User: The target is a HIRAN domain-containing protein from a Clostridiales bacterium.

Target sequence: MYIPSKALSEKALPPEVLRPDKMFCTHYEDFGLGDKALYVGMYGLNRIGYIPLSAVTRVFKRLGVTKGFFENGKIYGTLCYLVVCWDGKQKAYRFSHEENLDALLQAFREKTDIPVGKP

Starting minibinder sequence: GEEAAIEAVAREERAAFEISLRYLRERRGLSDAEIEALRAAFERFLETEEFRALAREGSDIPLEIFFRNQ

A model of the two together, with the target as the first chain:
Amino acid sequence: MYIPSKALSEKALPPEVLRPDKMFCTHYEDFGLGDKALYVGMYGLNRIGYIPLSAVTRVFKRLGVTKGFFENGKIYGTLCYLVVCWDGKQKAYRFSHEENLDALLQAFREKTDIPVGKP
Amino acid sequence: GEEAAIEAVAREERAAFEISLRYLRERRGLSDAEIEALRAAFERFLETEEFRALAREGSDIPLEIFFRNQ
Repeated sequence: MYIPSKALSEKALPPEVLRPDKMFCTHYEDFGLGDKALYVGMYGLNRIGYIPLSAVTRVFKRLGVTKGFFENGKIYGTLCYLVVCWDGKQKAYRFSHEENLDALLQAFREKTDIPVGKP
Repeated sequence: GEEAAIEAVAREERAAFEISLRYLRERRGLSDAEIEALRAAFERFLETEEFRALAREGSDIPLEIFFRNQ
């Protein structure tokens, strides 16, 4: 039996809109950008859900650092996050590669009216 | 029984398949010939043991698997 992805927003999309939108979306690592929604957790059994683009108020990149294992006390790795804002909340999602996150953000700029960049 | 459950899944997937074809025609411009080829391929997929196993185990993505393999 088909089980639709879980809406992470208060708004939901009808399953008949959602299913083809997700099925034919463009993939950016574990994320998908469709015509109607951003899909979080595209692969594996732990599919987190989706956020209708109409609910998204802003997206941006956040870079962080972490201390890794080191010889002289300081080694830093870069952490790369997609931040999505919707329904007055925000959440950061880890990306493995900054170039993939940059491609997703560029797709947001080209295909949506959603503000891209920190407020 | 098992066959009735598989048939129920097939019925649901056919409905979803038709919605997907409409999407592909309207948003991706597939021709009538391409659409009919997909219909024929989909009916063959519903007869495979792959589909039947997915239906039996209650998979929620048989249609996605079909399209991935096209």

Model: All structures here are modelled, so every effect on binding is a prediction rather than a measurement.

User: True or false: lysine in place of the binder's Arg27 changes predicted binding very little.

Model: False; predicted binding deteriorates. Arg27, in the first helix, lies against the target's Asp35 and forms a salt bridge with it. The mutant has no reliable bound pose. Lysine keeps the charge, so arginine's reach and broad guanidinium group may be what matters.

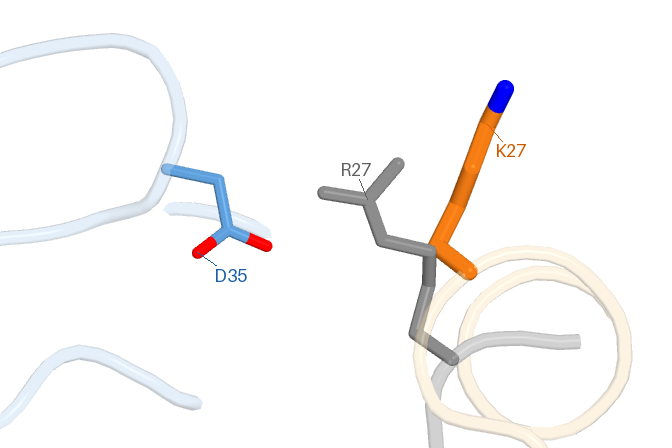
Lysine in place of Arg27 near the target's Asp35, with the old side chain gray, the new one orange and target residues blue. Each close-up shows one of several predicted models, with close polar atoms joined by dashes; the text counts only contacts that most of the models share.

User: Are proline in place of Leu24 and methionine in place of Glu64 an upgrade or a downgrade?

Model: A predicted downgrade, with no dependable placement on the target. Leu24 rests on the target's Phe24, while Glu64, in the fourth helix, pairs with its Arg19 and touches its Met23. Proline tends to disrupt helices and methionine cannot form a salt bridge, so either could be responsible.

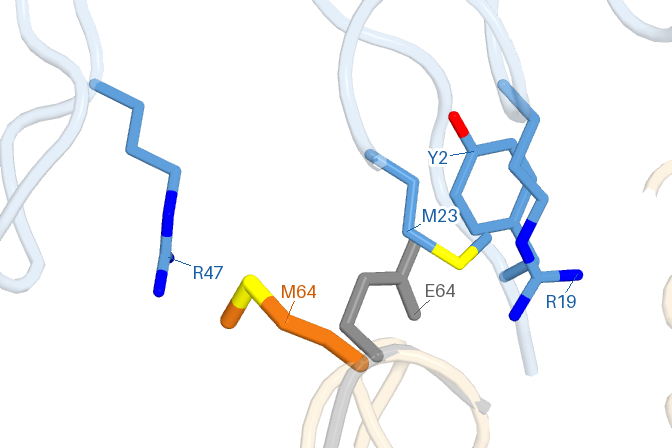
Methionine in place of Glu64, overlaid on the earlier pose near the target's Arg19 and Met23.

User: Is binding better with arginine in place of Ala16, or not?

Model: It is predicted to be worse. Ala16, in the first helix, sits against the target's Arg19, and the mutant finds no convincing pose. Putting one positive charge beside another is a plausible cause.

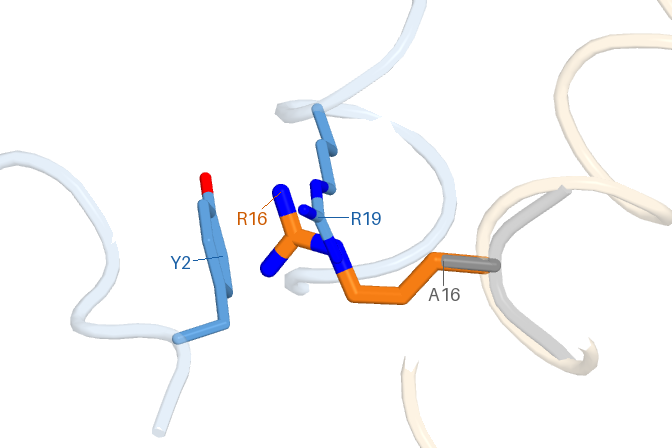
Arginine in place of Ala16, overlaid on the earlier pose near the target's Tyr2 and Arg19.

User: If the binder carried lysine in place of Tyr23, would binding get stronger?

Model: No, it is expected to weaken. Tyr23's ring covers the target's Pro20 and Phe24, and the residue hydrogen-bonds to Asp35. The mutant's position is uncertain, but a flexible, charged chain seems a poor substitute for a ring with a polar tip.

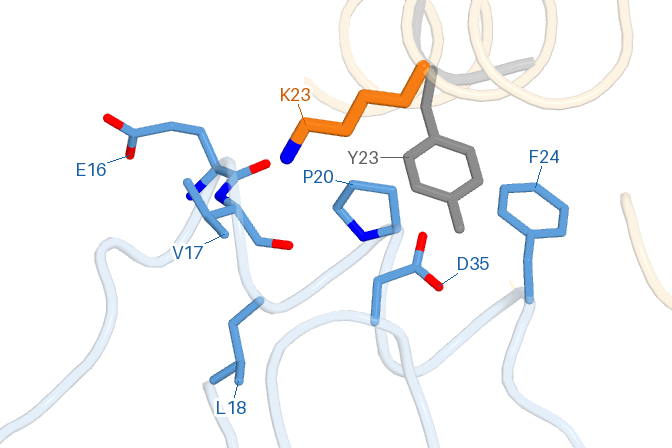
Lysine in place of Tyr23, overlaid on the earlier pose near the target's Pro20, Phe24 and Asp35.

User: Would glutamine in place of Glu64 help or hurt?

Model: Hurt, according to the prediction, which leaves the binding pose unresolved. Glutamine has nearly glutamate's shape but no charge, which points to the salt bridge with the target's Arg19 as the important loss.

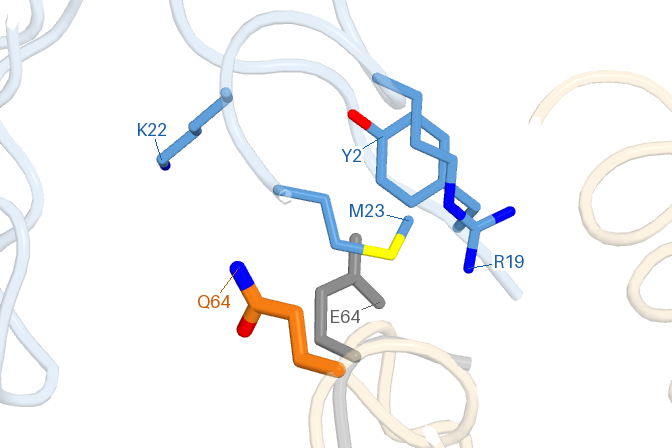
Glutamine in place of Glu64, overlaid on the earlier pose near the target's Arg19 and Met23.

User: True or false: leucine in place of Ser59 makes little difference.

Model: False; modelled binding worsens, and no clear pose emerges. Ser59 lies in a loop, where its backbone hydrogen-bonds to that of the target's Met1. Leucine could in principle do the same, so its bulk may disturb the loop.

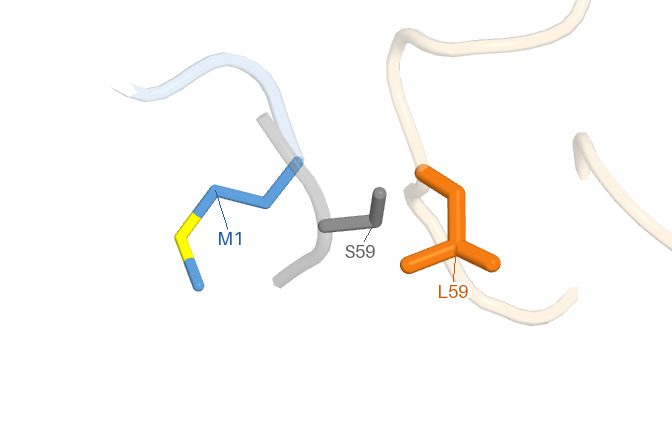
Leucine in place of Ser59 near the target's Met1.

User: Is alanine in place of Glu13 an upgrade or a downgrade?

Model: A computed downgrade. Glu13 reaches from the first helix to form another salt bridge with the target's Arg19. Alanine cannot, and the mutant has no trustworthy pose, suggesting that Arg19 is best met by acids from both helices.

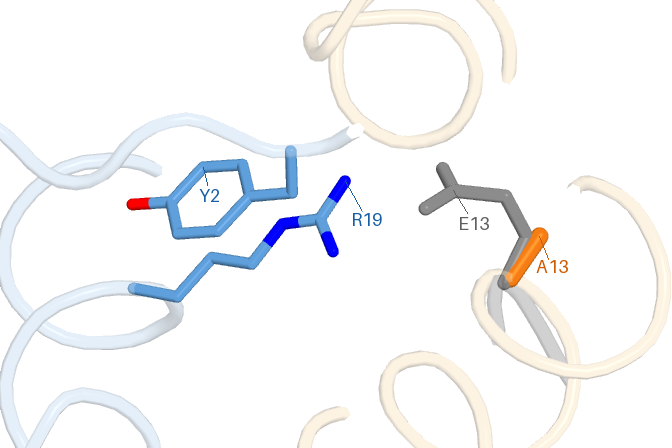
Alanine in place of Glu13, overlaid on the earlier pose near the target's Tyr2 and Arg19.

User: Is binding better with serine in place of Gly1, or not?

Model: Better, yes, in the prediction, and this mutant becomes the current lead. Neither residue at the binder's tip keeps steady contact with the target, and Ser59 loses its backbone hydrogen bond to the target's Met1. The contacts don't explain the gain.

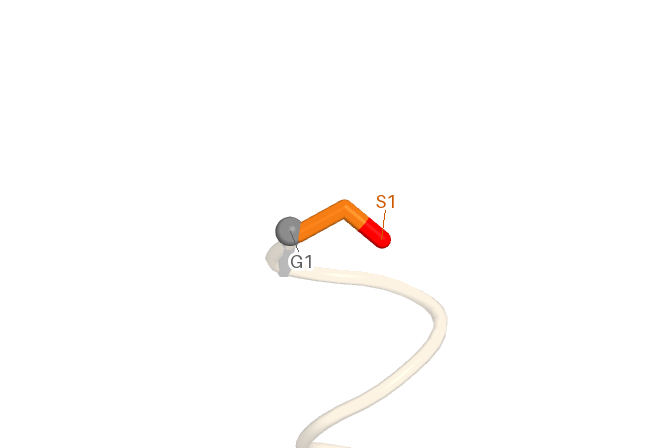
Serine in place of Gly1, with the old binder overlaid on the new pose and no target residue close enough to draw.

User: If the current lead carried phenylalanine in place of Ala16, would binding get stronger?

Model: Yes, it is predicted to get much stronger, so this mutation joins Ser1 in the current lead. Alanine only grazes the target's Arg19 in the previous lead, whereas phenylalanine lies against both Arg19 and Pro15. The binder's Ile19 also gains contact with the target's Glu16, and Asp60 with Ile3, while Tyr23 leaves Asp21. An uncharged ring probably fills spare room here, and aromatic faces suit both proline and arginine.

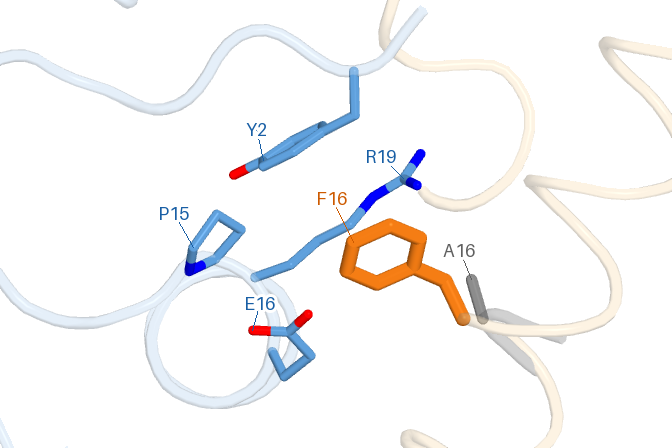
Phenylalanine in place of Ala16 among the target's Tyr2, Pro15, Glu16 and Arg19.

User: Would tryptophan in place of Ser59 help or hurt?

Model: It is expected to hurt badly, leaving no reliable pose. Ser59 now only brushes the target's Met1, so lost contact explains little. As with leucine, a large hydrophobic side chain may not suit this loop position.

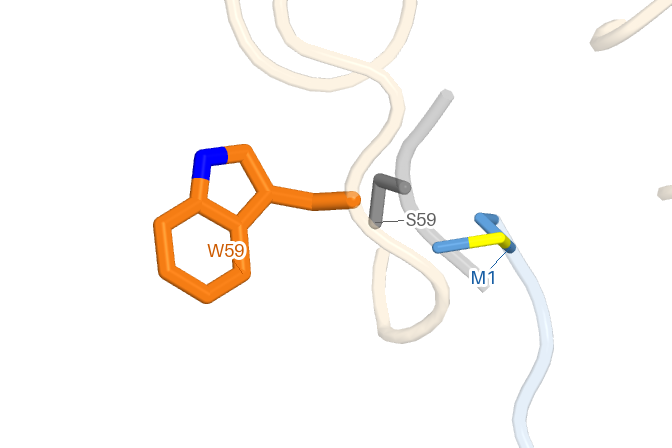
Tryptophan in place of Ser59 near the target's Met1.

User: True or false: glutamine in place of Glu12, with serine in place of Phe67, changes little.

Model: False; predicted binding deteriorates sharply, and the pose is uncertain. In the current lead, Glu12 touches the target's Met1 and hydrogen-bonds to the backbone of Tyr2. Phe67, in the fourth helix, covers the target's Met23 and Phe24. Losing that ring looks the harsher change, but the two effects cannot be separated.

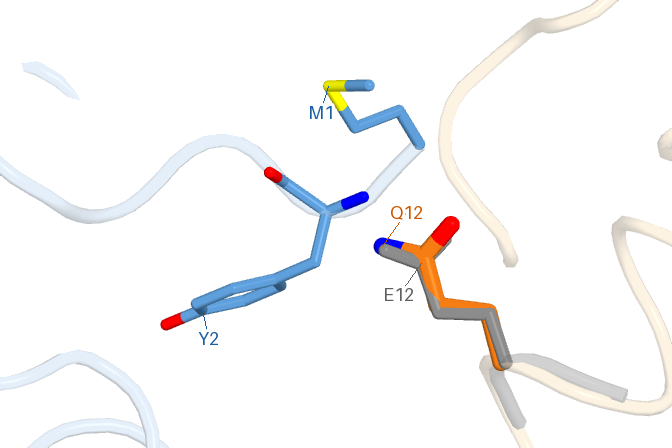
Glutamine in place of Glu12, overlaid on the earlier pose near the target's Met1 and Tyr2.

User: Are tyrosine in place of Phe16 and serine in place of Ile19 an upgrade or a downgrade?

Model: A large predicted downgrade, without a convincing bound arrangement. Tyrosine adds a hydroxyl to the ring that meets the target's Pro15 and Arg19, and serine removes the bulk that rests on its Glu16. Both make this helix face more polar, and either may be costly.

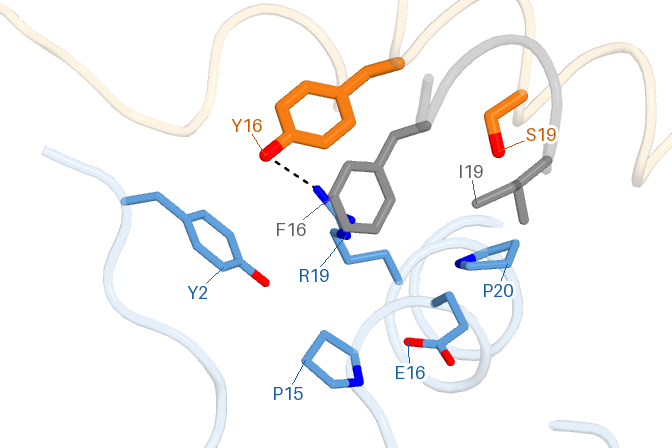
Tyrosine in place of Phe16 and serine in place of Ile19 near the target's Pro15, Glu16 and Arg19.

User: Is binding better with leucine in place of Glu13 and glutamate in place of Asp60, or not?

Model: It is modelled as far worse. Leu13 makes no lasting contact, and the target's Arg19 loses its salt bridges to both positions 13 and 64, along with its contact with Leu63. Loop residue 60 shifts from the target's Tyr2 and Ile3 to Met1 and Tyr2, and Phe16 leaves Pro15. New contacts from Ile19 to Pro20 and Tyr23 to Asp21 apparently don't compensate. The earlier alanine result makes losing Glu13 a likely contributor, though Glu60 may share the blame.

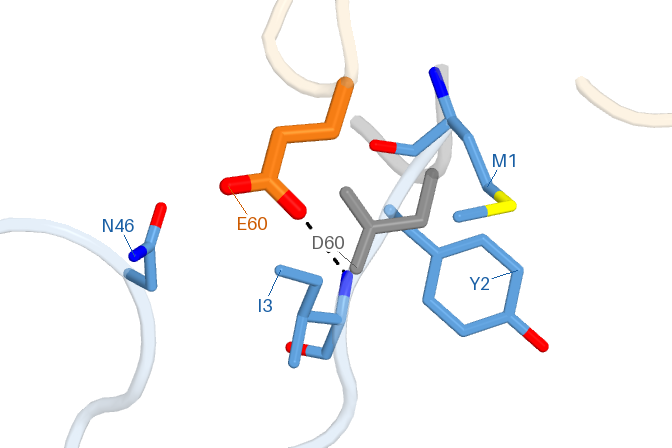
Glutamate in place of Asp60 near the target's Met1, Tyr2 and Ile3.

User: If the binder carried lysine in place of Arg28, would binding get stronger?

Model: No, predicted binding stays about the same, and the current lead keeps arginine. Arg28 hydrogen-bonds to the backbone of the target's Phe24, which lysine only skims. That bond appears to contribute little.

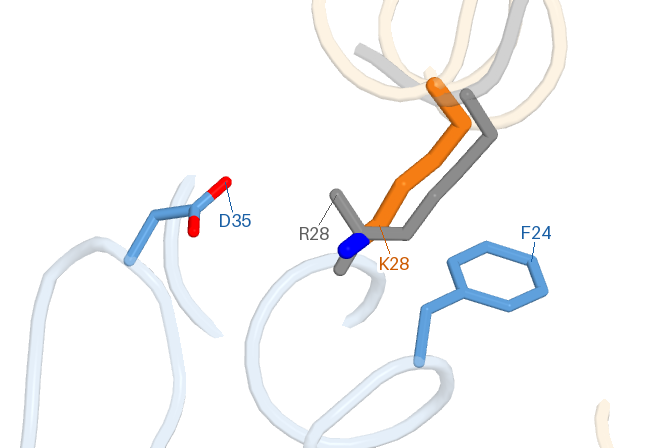
Lysine in place of Arg28 near the target's Phe24 and Asp35.

User: Would tryptophan in place of Leu24 help or hurt?

Model: Hurt considerably, in the prediction, with no dependable pose. Leu24 shares the target's Phe24 with the binder's Ser20, Tyr23 and Phe67. Tryptophan is hydrophobic too, but probably too large for such close quarters.

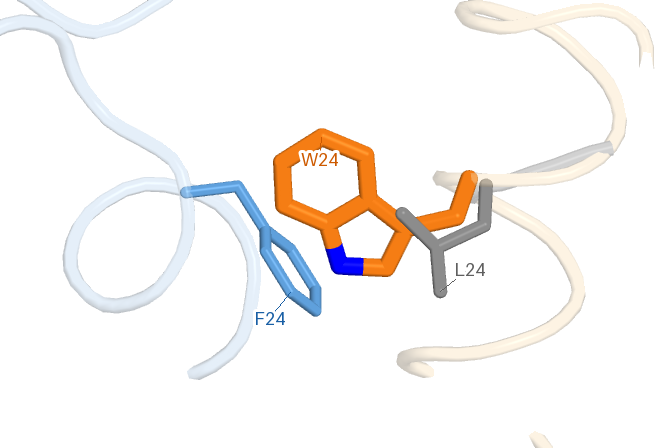
Tryptophan in place of Leu24, overlaid on the earlier pose near the target's Phe24.

User: True or false: isoleucine in place of Asp60, with histidine in place of Ile61, changes little.

Model: False; predicted binding improves, and both mutations enter the current lead. Asp60 lies against the target's Tyr2 and Ile3, while Ile60 has no steady contact. Meanwhile, position 61 goes from faintly touching Arg19 to resting on Tyr2. Histidine's ring may be a better partner for that tyrosine, but neither mutation can be credited alone.

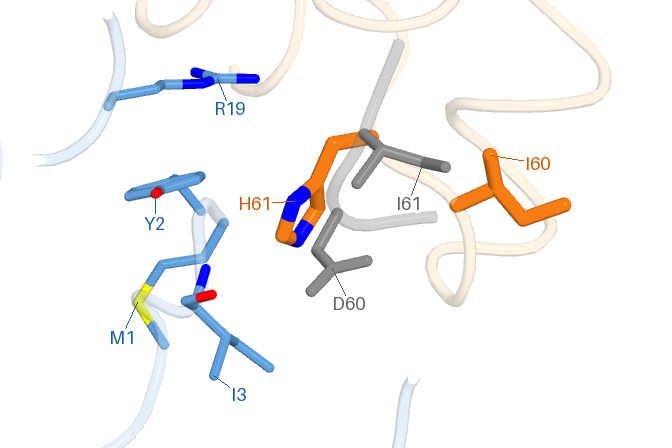
Isoleucine in place of Asp60 and histidine in place of Ile61 near the target's Tyr2, Ile3 and Arg19, with the old binder overlaid on the new pose.

User: Are leucine in place of Ala5 and phenylalanine in place of Tyr23 an upgrade or a downgrade?

Model: A steep computed downgrade. Position 5, in the first helix, has no steady target contact either way. Phe23 still covers the target's Pro20 and Phe24 and also touches Asp21, but loses the hydrogen bond to Asp35. Glu12's bond to the Tyr2 backbone and Phe16's contact with Pro15 also go. The missing hydroxyl is the likelier cause, though an indirect effect of Leu5 remains possible.

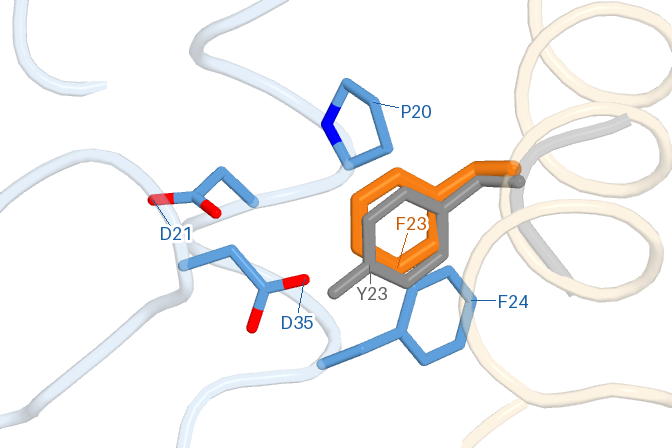
Phenylalanine in place of Tyr23 near the target's Pro20, Asp21, Phe24 and Asp35.

User: On the current lead, is binding better with glutamine in place of Glu64, or not?

Model: It is predicted to be much worse. Gln64 holds neither Arg19 nor Met23 of the target. Glu13 also loses its salt bridge to Arg19, and Glu12 lets go of Met1 and Tyr2, although Ile19 picks up Pro20. The charge at position 64 seems to steady the surrounding interface.

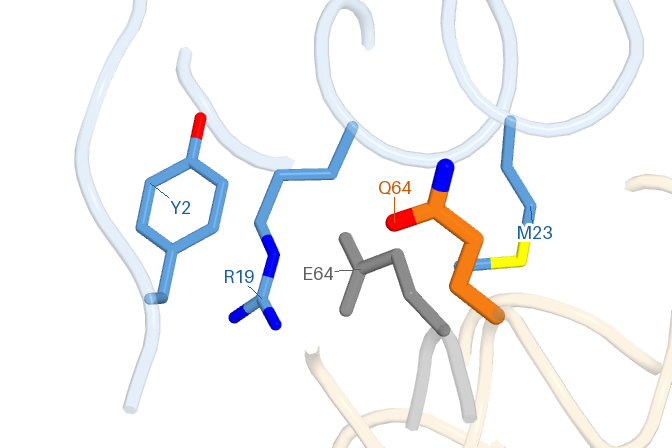
Glutamine in place of Glu64 near the target's Tyr2, Arg19 and Met23.

User: If the binder carried valine in place of Phe67, would binding get stronger?

Model: No, it is expected to weaken greatly, and the mutant has no clear pose. Valine is probably too short to span the target's Met23 and Phe24, and it is less favorable in helices. This single mutation also suggests that losing the ring mattered in the earlier mutant with Ser67.

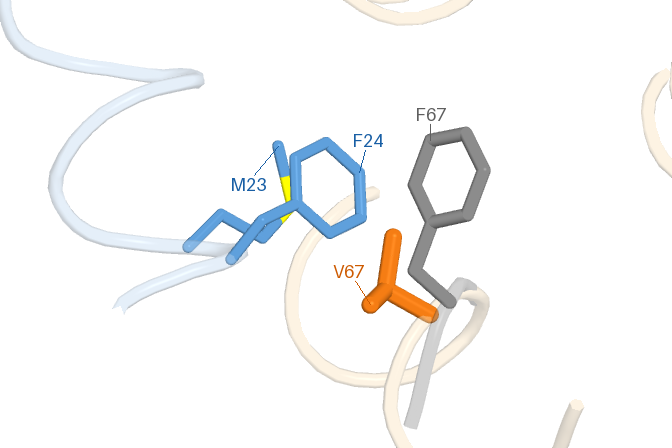
Valine in place of Phe67, overlaid on the earlier pose near the target's Met23 and Phe24.

User: Which design is best overall?

Model: The one carrying Ser1, Phe16, Ile60 and His61. Its predicted binding is far better than the starting design's, and its interface is modelled with confidence.

Final sequence: SEEAAIEAVAREERAFFEISLRYLRERRGLSDAEIEALRAAFERFLETEEFRALAREGSIHPLEIFFRNQ

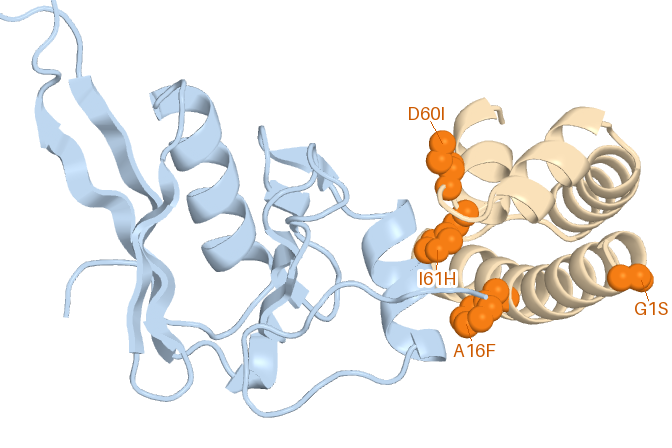
The whole final complex, with the target pale blue, the binder pale orange and side chains that differ from the start as orange spheres.

User: What does this target want from a binder?

Model: The predictions favor acids at binder positions 13 and 64, both pairing with the target's Arg19, with Leu63 alongside. They favor phenylalanine at 16, which in the final design meets the target's Tyr2, Pro15 and Arg19. The target's Met23 and Phe24 call for well-fitted hydrophobic cover, notably the binder's Leu24 and Phe67. Its Asp35 is best served by arginine at 27 and, apparently, the hydroxyl of Tyr23. Glu12 and His61 engage the start of the target chain, though neither is changed in isolation, and position 28 tolerates lysine.

The predictions argue against neutralizing either acid beside the target's Arg19, putting arginine at 16 or lysine at 23 or 27, shrinking Phe67, forcing tryptophan into 24, or placing bulky hydrophobic residues at 59.